The target was NifX, a nitrogenase iron-molybdenum cofactor biosynthesis protein from Methanothermobacter: MMVIHVIRIAVASDDGRYVNRHFADADAFIVFERIDNEIKFSEIRKLDGGKIEKHDDRWRRVLDLIDDCEIVICRRIGEKPLEEAKRRGVIVFESDDGIAAAILKSLTELNISCRV

The starting binder was a nanobody (VHH): QVQLQESGGGLVQAGGSLRLSCTTSGFHDNIWVLSWFRQAPGEEREFVGAIDFDPDTIDYADSVKGRFTISRDNAKNTFYLQMNSLKTEDTAVYYCARLDRLGVGHWAHVWGQGTQVTVSS

Modelled complex:
């Protein structure tokens, strides 16, 4: 029986071209799945695009949206959300590159095995 | 089937120069990213630099910026890394990598086998 390992990568982007949103400010994440040597779009996950309510930390809601992803790529992340992401086993990669390049860099720099 | 072949590695003294080549073989289709990475003994792989064909940029790691230059020769299907002002810290196995567009939001990535660069003092 072959076990397929799927890596989910969430990208903070509002234009579908660049990593251009800060973690806590992002309204949507584009989720990709990596299987073997292929990386494929899976879905767009959206957060409530309205204003942040005083009873909720927005960055906590962002983490809840994407904490099933092994990698999150965003323009920048603050110290508290980064610490919580680490606690949940989410690896955060900061970038302002094009999405494809950012994904390649994250897989390489975070020591995620690339098997051909 | 796409394959990558690195060459040009070797032993060089600090302050010297070396040019690595990465030749692609097999069918070449929609290239999206061409890049160089390196891995020193006991360390994790490190990004060196890349050409991203959409959004059409060239980028380098801070540790090599100003010393290394990426270029290509489309006629030879060859991708180059020119390394100048080499330091002992540049000692590593250098890999070329390629991210091919298979469709909208769909890529495949391919690694070469690597070429050793050793910088002696």
């Amino acid at each position: 029986m072959m076990v397929i390992h799927v890596i989910r990568i969430a990208v903070a982007s509002d234009d579908g071209r660049y990593v251009n949103r800060h973690f806590a400010d992002a309204d949507a994440f584009i989720v990709f799945e990596r299987i073997d040597n292929e990386i494929k779009f899976s879905e767009i996950r959206k957060l409530d695009g309205g204003k942040i309510e005083k009873h909720d930390d927005r960055w906590r809601r962002v983490l809840d949206l994407i904490d099933d992803c092994e990698i999150v790529i965003c323009r920048r992340i603050g110290e508290k959300p980064l610490e919580e992401a680490k606690r949940r086993g989410v690896i955060v990669f900061e970038s302002d590159d094009g999405i494809a390049a950012a994904i390649l860099k994250s897989l390489t720099e975070l020591n995620i095995s690339c098997r051909v | 089937q796409v394959q990558l072949q690195e060459s040009g590695g070797g032993l060089v003294q600090a302050g010297g120069s070396l040019r690595l080549s990465c030749t692609t073989s097999g069918f070449h289709d929609n290239i999206w990213v061409l890049s160089w990475f390196r891995q020193a003994p006991g360390e994790e792989r490190e990004f060196v630099g890349a050409i991203d064909f959409d959004p059409d940029t060239i980028d380098y790691a801070d540790s090599v910026k100003g010393r290394f230059t990426i270029s290509r020769d489309n006629a030879k299907n060859t991708f180059y890394l020119q390394m100048n002002s080499l330091k002992t810290e540049d000692t590593a196995v250098y890999y070329c990598a390629r991210l091919d567009r298979l469709g909208v939001g769909h890529w495949a990535h391919v690694w070469g086998q690597g070429t050793q660069v050793t910088v002696s003092s």

The site combined a helical face of the target, around Ala100 to Thr108, with strands bearing Phe32, Ile39 and Phe41. The binder's CDR3 loop paired backbone to backbone with target Asn37, Ile39 and Phe41, while CDR1 and the framework covered the helix and CDR2 reached target Arg17 and Tyr18. Numbering is sequential along each chain and follows no antibody scheme. However plausible, the structures and binding effects described here were computed, not measured.

The first candidate had serine in place of Asp52 in CDR2, and predicted affinity fell sharply. The aspartate had only grazed target Gly98 and Ala101, and the variant could not be placed reliably on the target. Such light contact did not explain the loss.

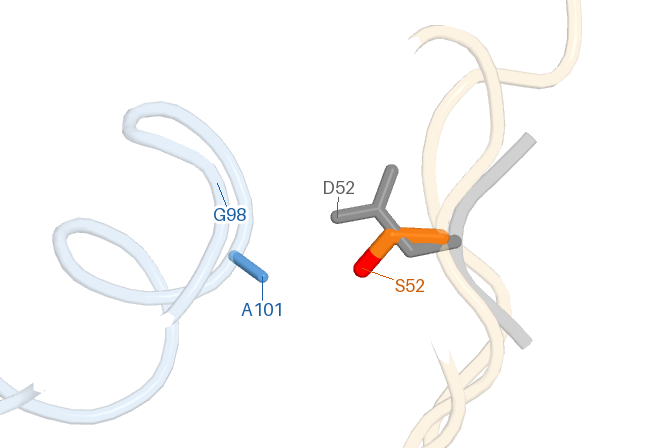
Serine in place of Asp52 near target Gly98 and Ala101, with the old side chain gray, the new one orange and target residues blue. Throughout, dashed lines are the polar contacts of just the one model drawn; only those that persist from model to model count as bonds in the text.

Valine in place of Pro55 in CDR2, with arginine in place of Ala108 in CDR3, raised predicted affinity and became the running best. Valine kept the proline's contact with target Tyr18. Where alanine had scarcely reached the target, arginine lay against Asn37 and formed a salt bridge with Glu38. That charge pairing may have helped, but neither swap was tested alone.

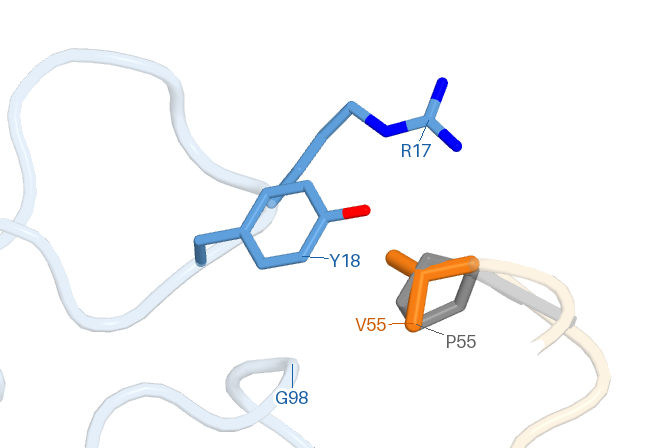
Valine in place of Pro55, with target Arg17, Tyr18 and Gly98.

With arginine in place of Ser35 in CDR1, the binder was predicted to bind far more weakly. The serine had sat just within reach of target Leu104, and no dependable complex emerged for the variant. A long, charged side chain probably fitted poorly beside this hydrophobic part of the helix.

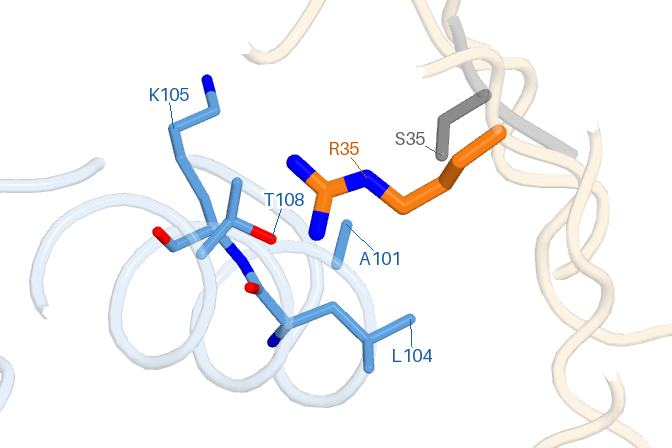
Arginine in place of Ser35, with target Ala101, Leu104, Lys105 and Thr108.

Phenylalanine in place of Gly105 in CDR3 was predicted to bind more tightly and was carried forward. The backbone hydrogen bond to target Phe41 persisted, and the new ring settled against target Gly16, Ile30, Phe32 and Phe41. It likely buried a nonpolar patch that glycine, lacking a side chain, had left uncovered.

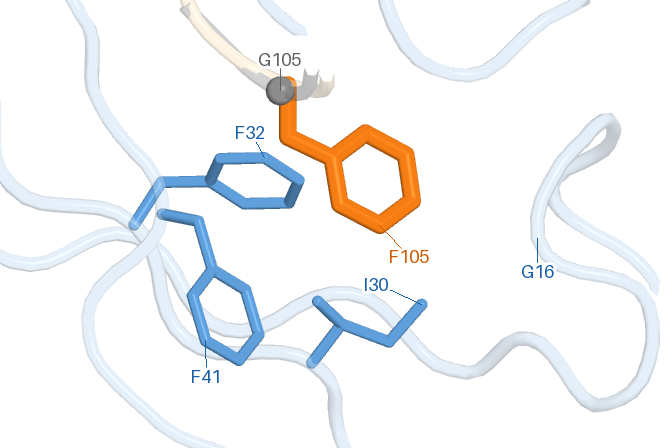
Phenylalanine in place of Gly105, with target Gly16, Ile30, Phe32 and Phe41.

Threonine in place of His28 in CDR1, together with leucine in place of Phe105, left predicted affinity about level, and neither was kept. Position 28 made no lasting target contact in either form. Leucine held the backbone bond and the packing against target Phe32 and Phe41 but lost Gly16 and Ile30, while binder Trp32 gained contact with target Ala100. A smaller hydrophobic group may thus have sufficed at 105, although the paired swap left this uncertain.

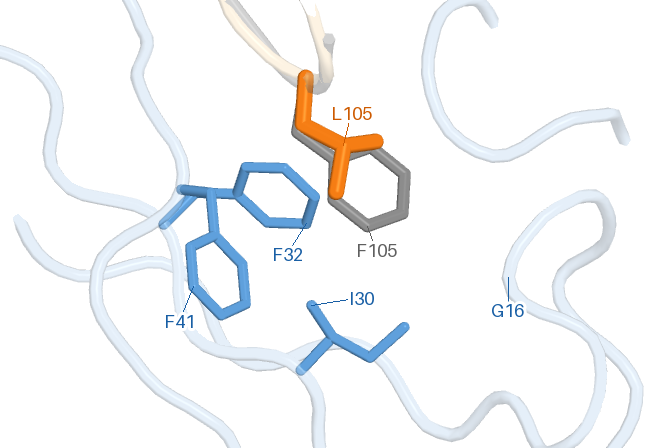
Leucine in place of Phe105, with target Gly16, Ile30, Phe32 and Phe41.

Isoleucine in place of Val55 made little difference to predicted affinity, so valine stayed. In the running best, valine rested on target Tyr18 and Gly98, whereas isoleucine met Tyr18 alone. Either branched, nonpolar side chain apparently suited the tyrosine ring.

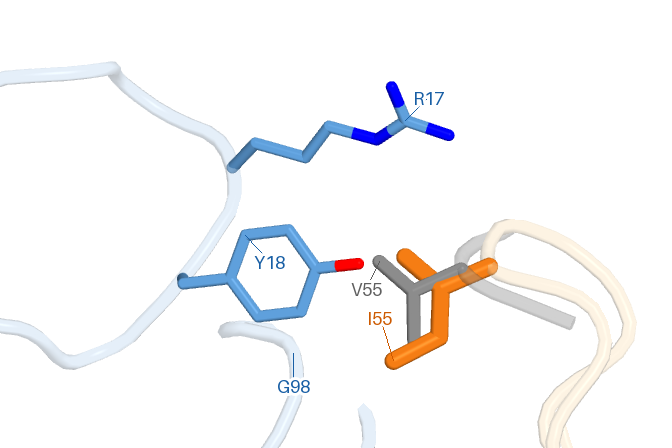
Isoleucine in place of Val55, with target Arg17, Tyr18 and Gly98.

A candidate with alanine in place of Gly103 in CDR3 was predicted to bind about as tightly as the running best and was set aside. Neither residue engaged the target consistently, so the added methyl group presumably had nothing to bury.

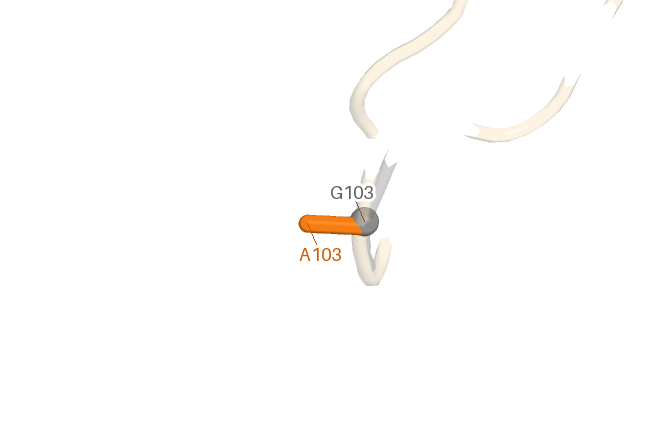
Alanine in place of Gly103, with no target residue near enough to draw.

Serine in place of Val55 and glutamate in place of Asp59, both in CDR2, lowered predicted affinity steeply. Both positions disengaged, giving up the packing against target Tyr18 and Gly98 and the salt bridge to target Lys105. Binder Val33, Asp54 and Trp111 also lost contacts. Any relief from the like charge of target Asp97, which had been close to Asp59, apparently fell short, and the loss could not be assigned to either swap alone.

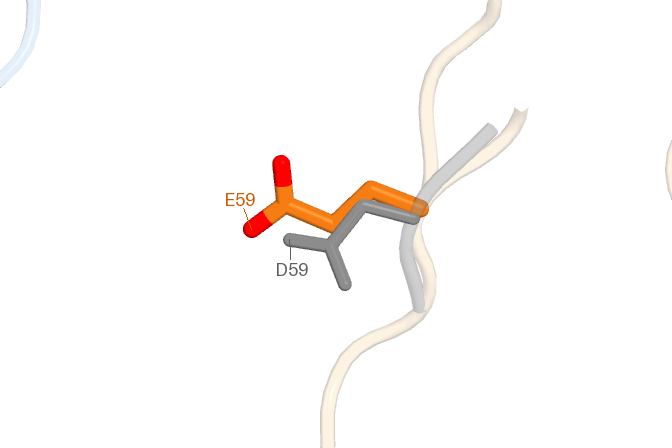
Glutamate in place of Asp59, with the old binder laid onto the new pose and no target residue near enough to draw.

With methionine in place of Trp107 in CDR3, predicted affinity fell. Tryptophan had nestled among target Phe32, Ile39 and Ala100. Methionine kept the backbone bond to target Ile39 but traded Ala100 for Ile103, and binder Phe105 lost touch with target Ile30. The flexible chain probably filled this hydrophobic space less well than the broad indole ring.

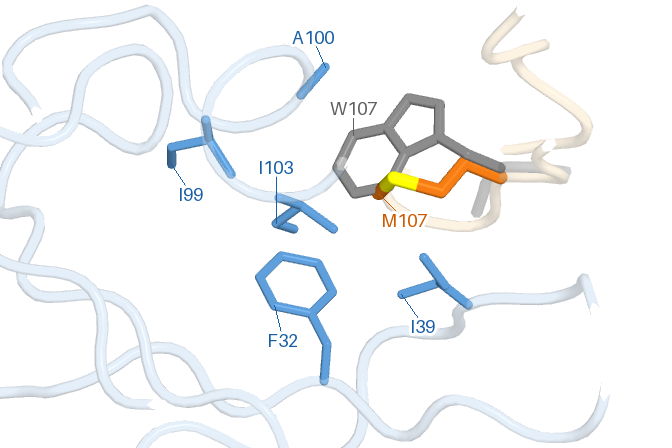
Methionine in place of Trp107, with target Phe32, Ile39, Ala100 and Ile103.

Histidine in place of Trp107 was predicted to bind much more weakly. Its position on the target was too uncertain for contacts to be read. A smaller, more polar ring was plausibly a poor partner for target Phe32, Ile39 and Ala100.

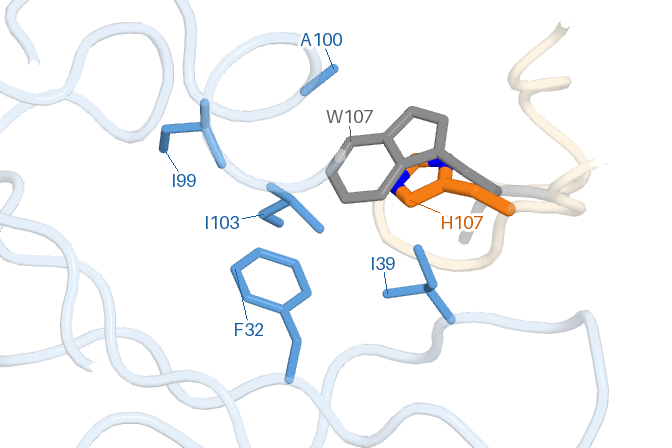
Histidine in place of Trp107, with target Phe32, Ile39, Ala100 and Ile103.

Tryptophan in place of Val55, combined with arginine in place of Leu102 in CDR3, brought a large fall in predicted affinity. Leucine had leaned on target Glu38, a possible charge partner for arginine, yet no credible binding arrangement was found. Crowding near target Tyr18 and Gly98 was one possible cause, but the effects of the swaps could not be separated.

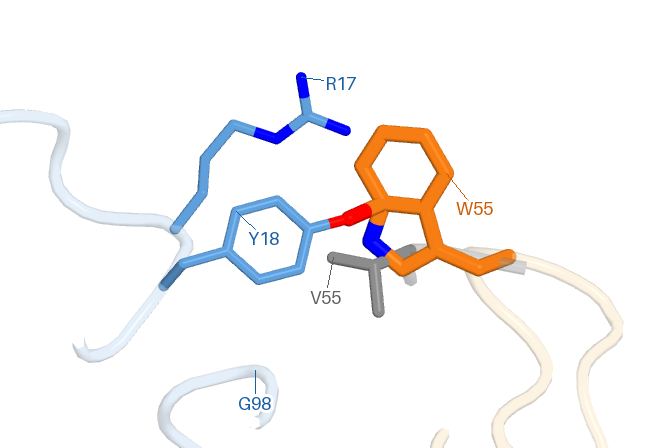
Tryptophan in place of Val55, with target Arg17, Tyr18 and Gly98.

Phenylalanine in place of Trp107 cut predicted affinity severely. It retained the backbone bond and the contacts with target Phe32, Ile39 and Ala100, although binder Phe105 again lost target Ile30. The contacts did not explain why it fared worse than methionine. Together, the swaps at 107 suggested that tryptophan's particular size and shape mattered more than aromatic character alone.

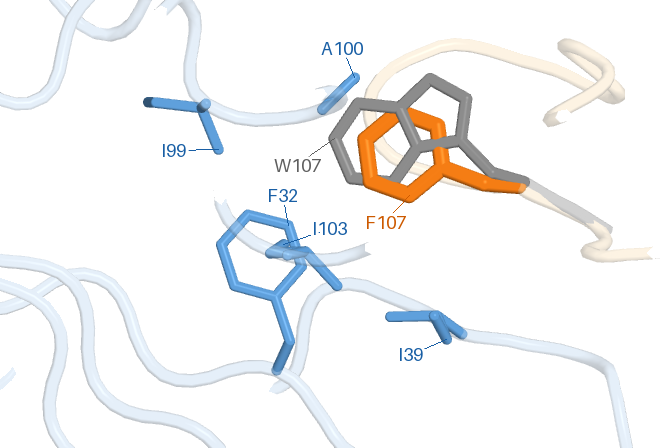
Phenylalanine in place of Trp107, with target Phe32, Ile39, Ala100 and Ile103.

The candidate with tyrosine in place of Val55 was predicted to bind more weakly. The binder shifted, and tyrosine found no stable contact to replace those with target Tyr18 and Gly98. Binder Val33 also came away from target Ala100 and Ala101. The ring may have been too bulky for the space that valine had occupied.

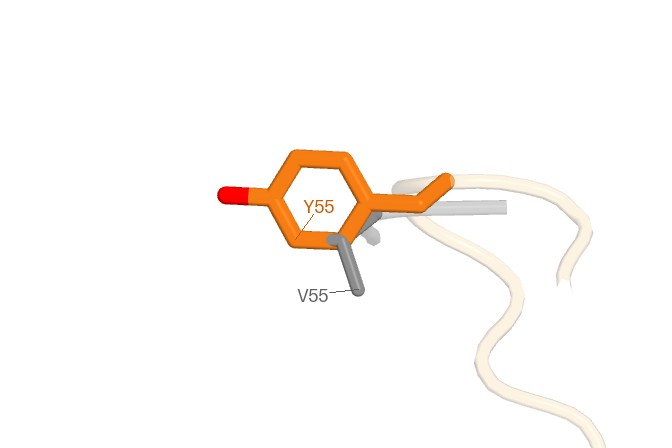
Tyrosine in place of Val55, with the old binder laid onto the new pose and no target residue near enough to draw.

With isoleucine in place of His109 in CDR3, predicted affinity rose, giving a new running best. Histidine had lain against target Asn37, Ile39 and Leu107. Isoleucine kept the backbone bond to Asn37 and packed against target Ile39 and Leu104, where a wholly nonpolar side chain was probably the better match.

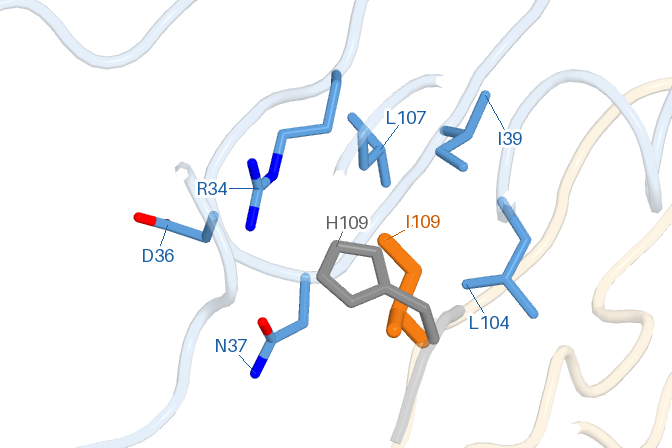
Isoleucine in place of His109, with target Asn37, Ile39, Leu104 and Leu107.

Valine in place of Trp32 in CDR1 was predicted to tighten binding and was retained. Both residues only brushed target Ala100. Elsewhere, binder Asp52 gained packing against target Ala101 and binder Trp107 against target Ile103, while binder Arg45 lost target Thr108. Removing bulk may have let nearby residues seat better, since the direct contact offered no explanation.

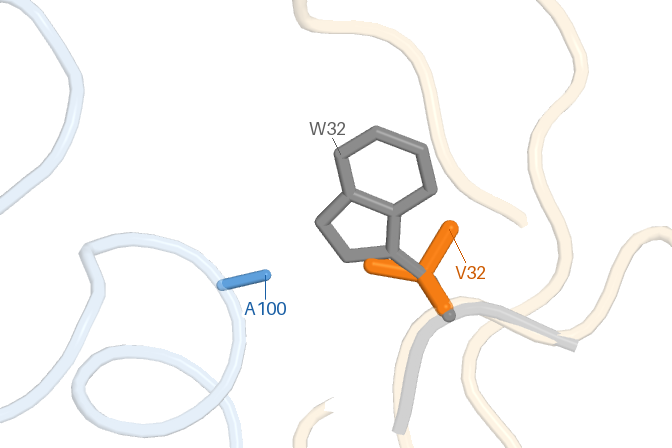
Valine in place of Trp32, with target Ala100.

Isoleucine in place of Asp54 in CDR2 left predicted affinity essentially unchanged and was not adopted. The aspartate had formed a salt bridge with target Arg17 at the start but hardly reached it in the running best. Isoleucine merely skimmed target Arg17 and Ala100, so little seemed to be lost or gained.

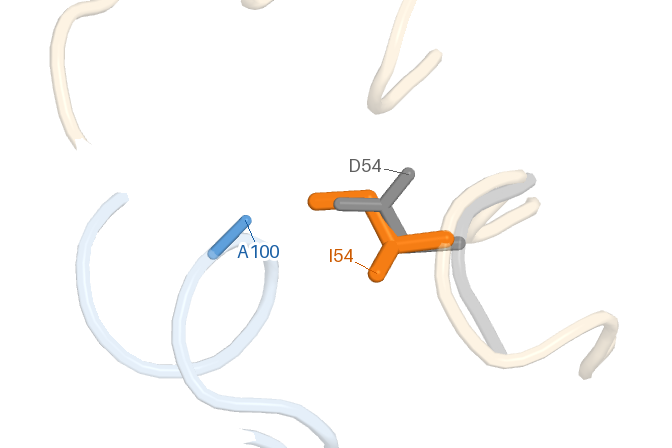
Isoleucine in place of Asp54, with target Ala100.

The best design overall carried Val32, Val55, Phe105, Arg108 and Ile109, and was predicted to bind far more tightly than the start: QVQLQESGGGLVQAGGSLRLSCTTSGFHDNIVVLSWFRQAPGEEREFVGAIDFDVDTIDYADSVKGRFTISRDNAKNTFYLQMNSLKTEDTAVYYCARLDRLGVFHWRIVWGQGTQVTVSS

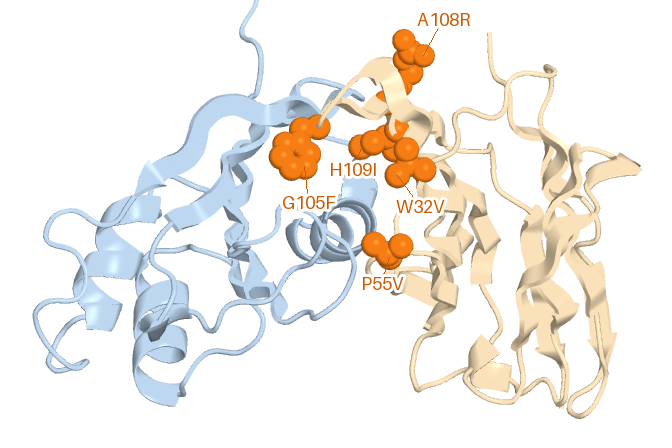
The final complex, with the target pale blue, the binder pale orange and the side chains that differ from the start as orange spheres.

The predictions favored a CDR3 that paired its backbone with target Asn37, Ile39 and Phe41 and covered the adjoining nonpolar surface. This meant tryptophan at binder position 107, isoleucine at 109 and a hydrophobic group at 105, either phenylalanine or possibly leucine. Elsewhere on the binder they favored valine over tryptophan at 32 and a compact, branched, nonpolar residue at 55. Binder Val33, Phe37 and Phe47 covered the target helix and Asp59 paired with target Lys105, although their separate contributions, like that of binder Arg108, were not isolated. The predictions argued against replacing binder Trp107, placing a large aromatic ring at 55, putting arginine at 35 or serine at 52, or giving up the contacts at 55 and 59 together.